Tuning a minibinder against a stress responsive A/B barrel protein

The target was the Stress responsive A/B Barrel Domain protein from Stappiaceae.

Target sequence: MLQHFVLLSLKDPDNLSVLDEPMALISGLVDKLSGVLSVTHGPNLDLEGKSKPFQYGFIVTVSSEAVLADYAPHPDHQKAAAMLIAACEGGADGILVADIRCG

Starting minibinder sequence: SATIRLTKDDILEIEKDGEIIRYNYKEETIEAENYSAEVNGNVVDIYDEDGESVFFAVKNGDTVYLLDEDDLELYEVEKER

Every structure and binding outcome here was predicted by computer, and none was measured.

Trial 1 made the binder substitutions V58->K and L72->Q, and the predicted verdict was strongly destabilizing for binding. V58 had nestled against the target's helical residues A82, M83 and A86, while L72 had rested on the target's P73. The variant could not be placed reliably, so its contacts are unknown, but putting charged and polar groups against these nonpolar surfaces was a plausible cost. The starting design remained the baseline, the design to beat.

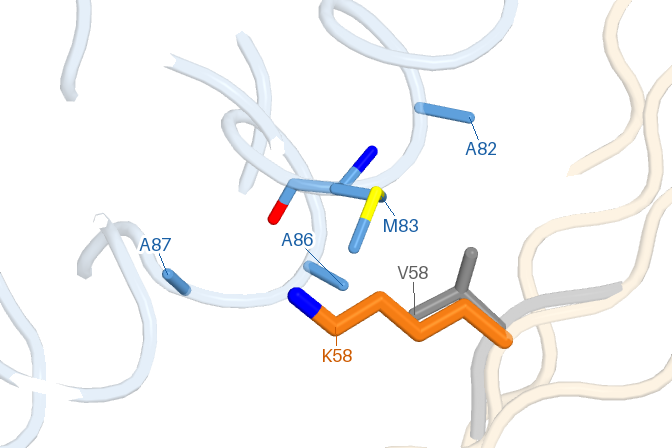
V58->K overlaid on the earlier pose near target A82, M83 and A86, with the old side chain gray, the new one orange and target residues blue. In every panel, a dashed line is a polar contact in that particular model; some don't hold up in repeat predictions, and the text doesn't count them.

Trial 2 tried D45->W and L67->T, which, per the model, probably lowered affinity for the target. The binder's D45 had formed a salt bridge with target K79, and its L67 had lain against target Q78 and K79. No dependable structure emerged, but tryptophan cannot supply a negative charge, and threonine offers less nonpolar surface than leucine. Either could have mattered, and both were dropped.

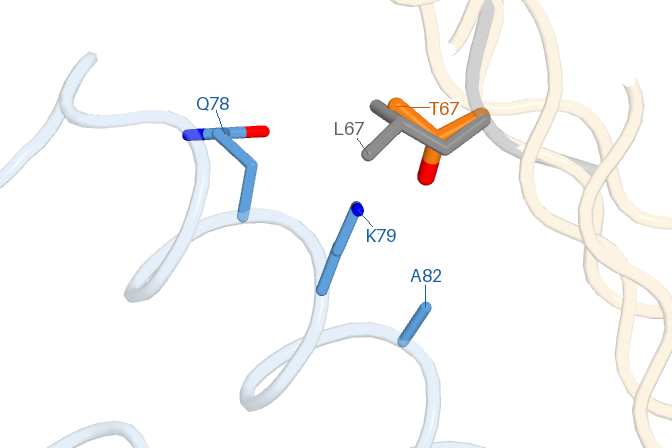
L67->T overlaid on the earlier pose, beside target Q78, K79 and A82.

In trial 3, D45->W with F56->V was predicted to make a much poorer binder than the baseline. F56 had laid its ring against target K79 and M83, a span that valine probably cannot cover. The variant's position was uncertain, but both substitutions removed a partner of the same target lysine. Neither was kept.

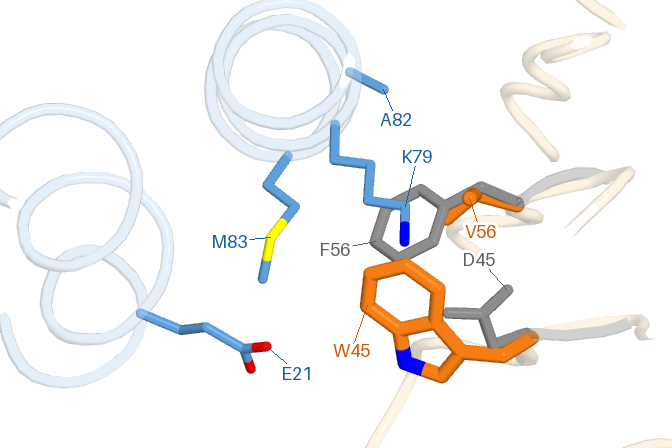
F56->V and D45->W overlaid on the earlier pose, with target E21, K79, A82 and M83.

Trial 4 paired F56->D with V58->F, and the computed call was far worse. Both binder positions had touched target M83, and the model found no convincing arrangement for their replacements. Aspartate would put a charge beside that greasy methionine, while phenylalanine may be too large for the space valine filled. The baseline stood.

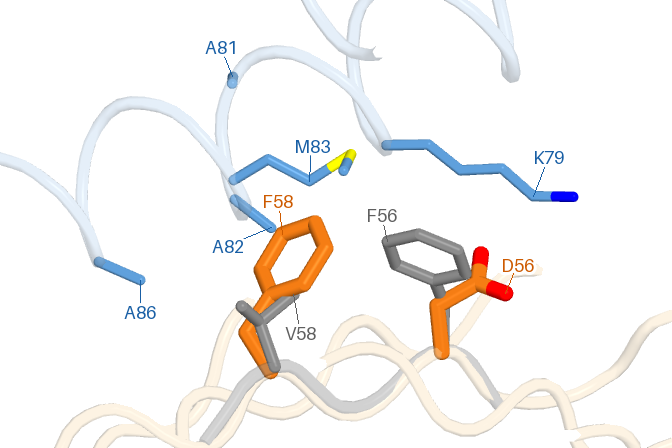
V58->F and F56->D overlaid on the earlier pose, near target K79, A82, M83 and A86.

For trial 5, S53->W and N60->V, the modelled verdict was strongly destabilizing for binding. S53, in a binder loop, had only grazed target K79, whereas N60 had hydrogen bonded to the backbone of target A86. Valine's side chain cannot make that bond. With no trustworthy structure, however, its effect could not be separated from the tryptophan's added bulk, and the pair was set aside.

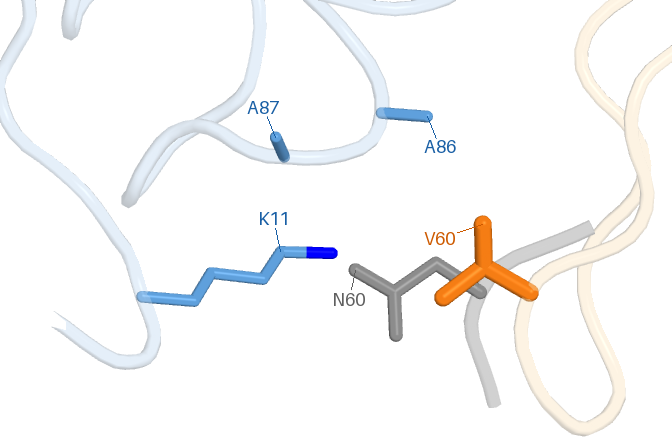
N60->V beside target K11, A86 and A87.

Trial 6 introduced E69->P and L74->M, which the model suggested would reduce affinity. From a binder loop, E69 had formed another salt bridge with target K79, while L74 had just brushed target A82 and I85. Proline removes the charge and restricts the backbone, which might explain the decline, although the new contacts were unresolved. The baseline was unchanged.

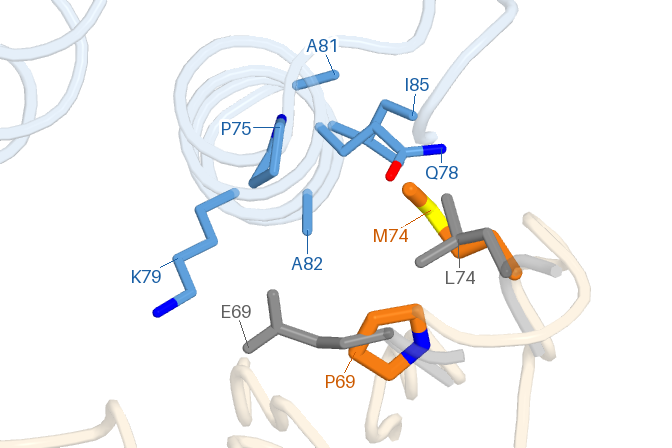
L74->M and E69->P with target Q78, K79, A82 and I85.

Against the baseline, trial 7's F56->I and N60->S were predicted to leave a much poorer binder. The variant had no reliable placement and was discarded. Serine could in principle preserve the hydrogen bond to target A86. Isoleucine is hydrophobic, but it lacks the flat ring that had covered target K79 and M83, so shape may matter at binder position 56 as well as greasiness.

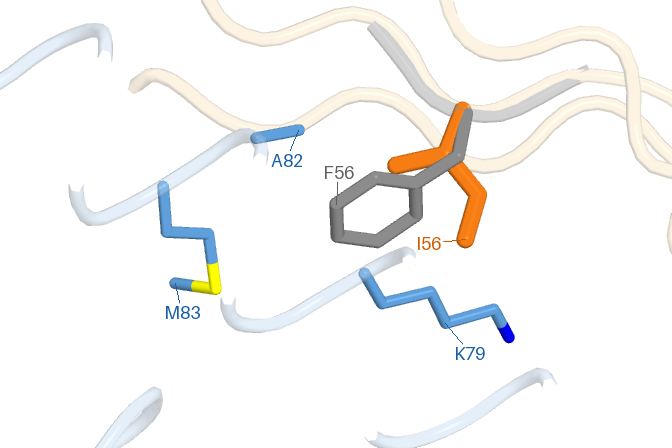
F56->I overlaid on the earlier pose, against target K79, A82 and M83.

Trial 8 combined N40->S and L72->W, and the predicted call was far better. Binder position 40 only skimmed target E21, before and after. At position 72, leucine had touched target P73, whereas tryptophan settled against the helical P75 and Q78. A broad aromatic ring suits a proline ring and the flank of a glutamine, making this the likelier source of the gain, though it was not tested alone. Elsewhere, binder D45 lost its salt bridge to target K79. Both substitutions entered the baseline.

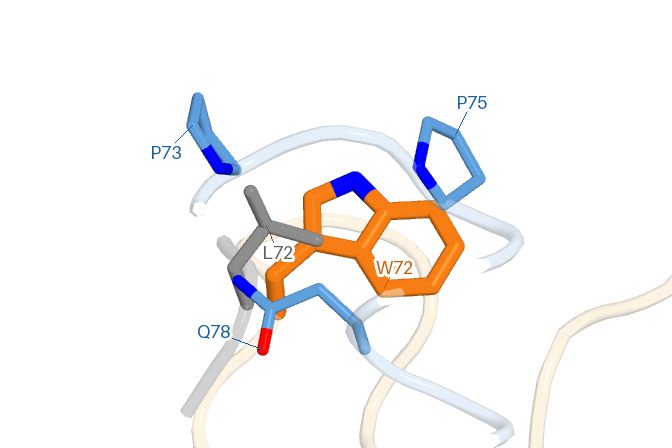
L72->W beside target P73, P75 and Q78.

Trial 9 made F56->Y and Y65->A, a change computed to be strongly destabilizing for binding. The binder's Y65 had covered target I85 and A86, and alanine would leave much of that nonpolar patch bare. Tyrosine at 56 retained a ring but added a hydroxyl that might be awkward near target M83. The model gave no firm structure to distinguish these ideas, and neither substitution advanced.

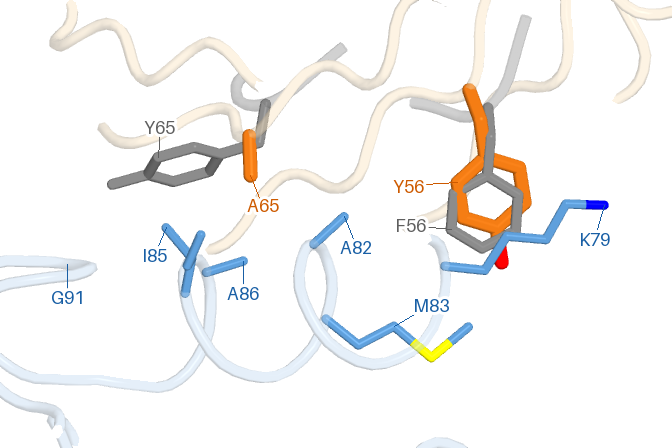
Y65->A and F56->Y with target K79, M83, I85 and A86.

Trial 10 tested Y65->K and E69->N, which, per the model, probably lowered affinity sharply. The binder gave up both the ring on target I85 and A86 and the acid paired with target K79. Its new contacts could not be established, but a flexible, charged lysine seems a poor stand-in for that ring, and neutral asparagine cannot form a salt bridge. The baseline held.

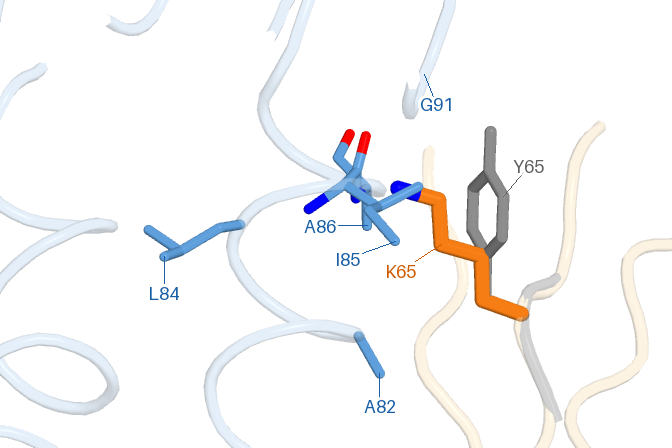
Y65->K overlaid on the earlier pose, near target A82, I85, A86 and G91.

In trial 11, F56->H and L74->I were predicted to give a far weaker binder than the baseline. No clear binding arrangement emerged. Since L74 had made only glancing contact with target A82 and I85, suspicion falls more on histidine, whose smaller, more polar ring may be less suited to target M83 and the hydrocarbon stem of K79. Both substitutions were left behind.

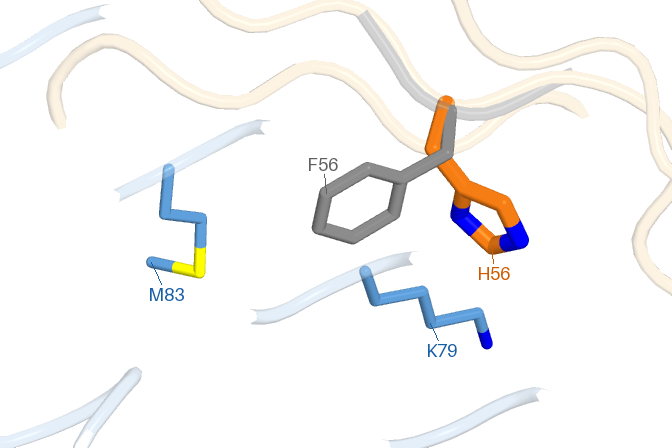
F56->H overlaid on the earlier pose, beside target K79 and M83.

Trial 12 brought D45->E and N60->S, and the modelled call was better. D45 had lacked a steady partner in the baseline, but glutamate, one carbon longer, restored the salt bridge to target K79. Serine kept asparagine's contact with target A86 and the hydrogen bond to its backbone, and added a hydrogen bond to target K11. Binder L67 also gained contact with target A82. Either substitution could have helped, and both joined the baseline. Serine's presence here suggests that F56->I was the main liability in trial 7.

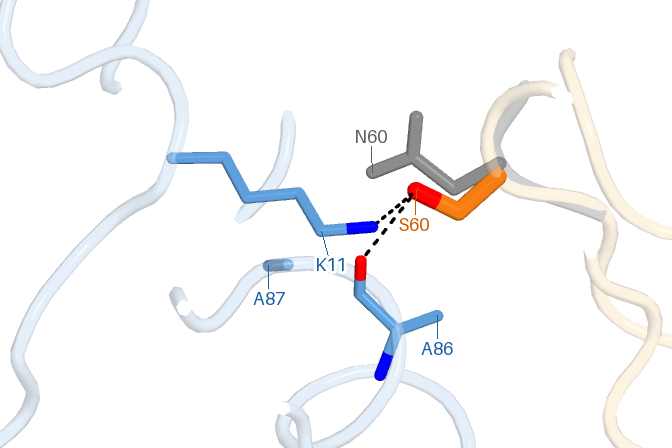
N60->S with target K11, A86 and A87.

For trial 13, N34->D and V77->I, the predicted verdict was roughly neutral for binding. Position 34 lay in a binder loop and position 77 on a strand, and neither had a lasting contact with the target before or after. There was apparently little for the extra charge or bulk to act on, and the baseline stayed as it was.

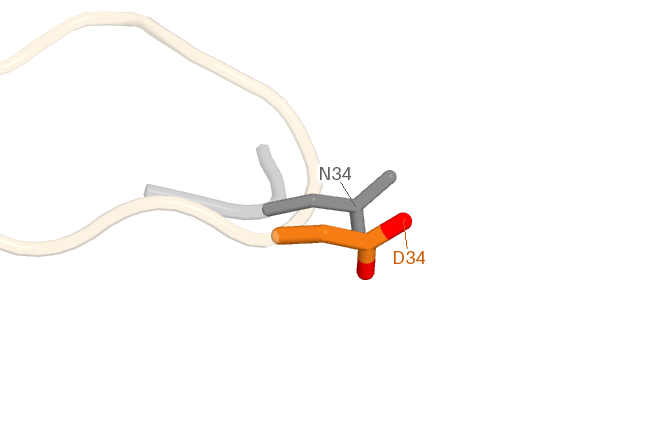
N34->D, with no target residue close enough to draw.

Trial 14 joined N34->D with E69->D, which, according to the model, probably lowered affinity. Position 34 again stayed clear of the target, pointing to position 69, where the shorter aspartate lost the salt bridge to target K79. The charge was the same, but its reach apparently fell short. Binder W72 gained a backbone hydrogen bond to target Q78, and L74 replaced L67 against target A82. The variant was not retained.

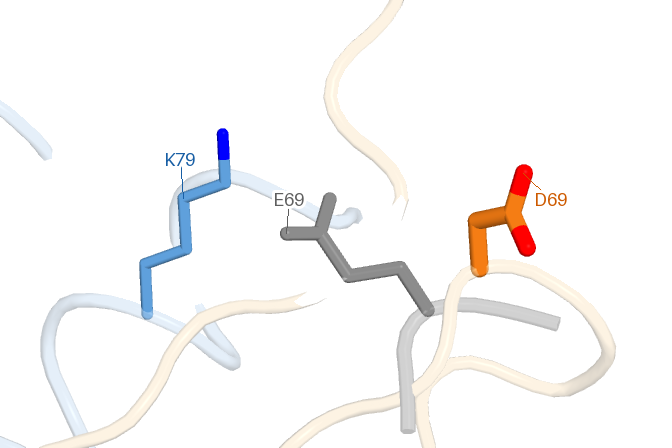
E69->D and target K79.

Against the baseline, trial 15's E33->P and L66->F were predicted to leave binding about unchanged. Neither binder position held a steady target contact in either form, yet the interface shifted much as in trial 14, including the loss of E69's salt bridge. This time binder S53 gained a hydrogen bond to target K79, which may have compensated. The contacts do not settle why the two trials differed, and the baseline was kept.

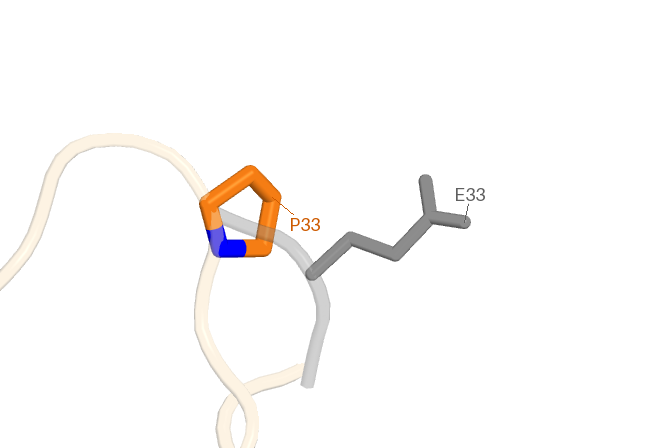
E33->P, with no target residue near enough to be shown.

Trial 16 made V58->Y and Y65->V, and the computed call was far worse. This exchanged two side chains on neighboring binder strands, both of which had touched target A86. The variant could not be positioned with confidence, but tyrosine may have crowded target A82 and M83 while valine left I85 uncovered. The exchange was not adopted.

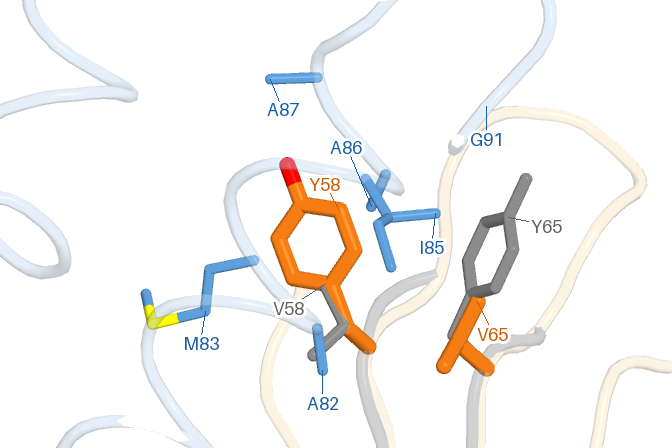
V58->Y and Y65->V overlaid on the earlier pose, with target A82, M83, I85 and A86.

The best design overall came from trial 12. It carried N40->S, D45->E, N60->S and L72->W, had a confidently modelled interface, and was predicted to bind far better than the start.

Final sequence: SATIRLTKDDILEIEKDGEIIRYNYKEETIEAENYSAEVSGNVVEIYDEDGESVFFAVKSGDTVYLLDEDDWELYEVEKER

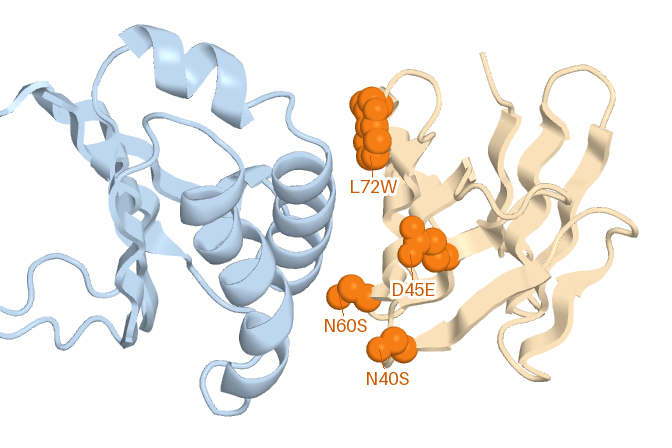
The whole final complex, with the target pale blue, the binder pale orange and side chains that differ from the start as orange spheres.

For this target, the predictions favor a sheet of closely fitted nonpolar side chains laid along the helical surface from P75 to A86. On the binder, that means V43 and F56 against target M83, compact V58 against A82, M83 and A86, aromatic Y65 over I85 and A86, and L67 along Q78, K79 and A82. A large ring at binder position 72 extends the coverage to target P75.

Around that core, the predictions favor glutamates at binder positions 45 and 69, long enough to reach target K79, and a small hydrogen-bonding serine at 60 for target K11 and the A86 backbone. They disfavor replacing F56, putting bulk or charge at 58, removing the ring at 65 and shortening the acid at 69, while changes away from the interface offered little. Because substitutions always came in pairs, each of these single-position preferences remains an inference.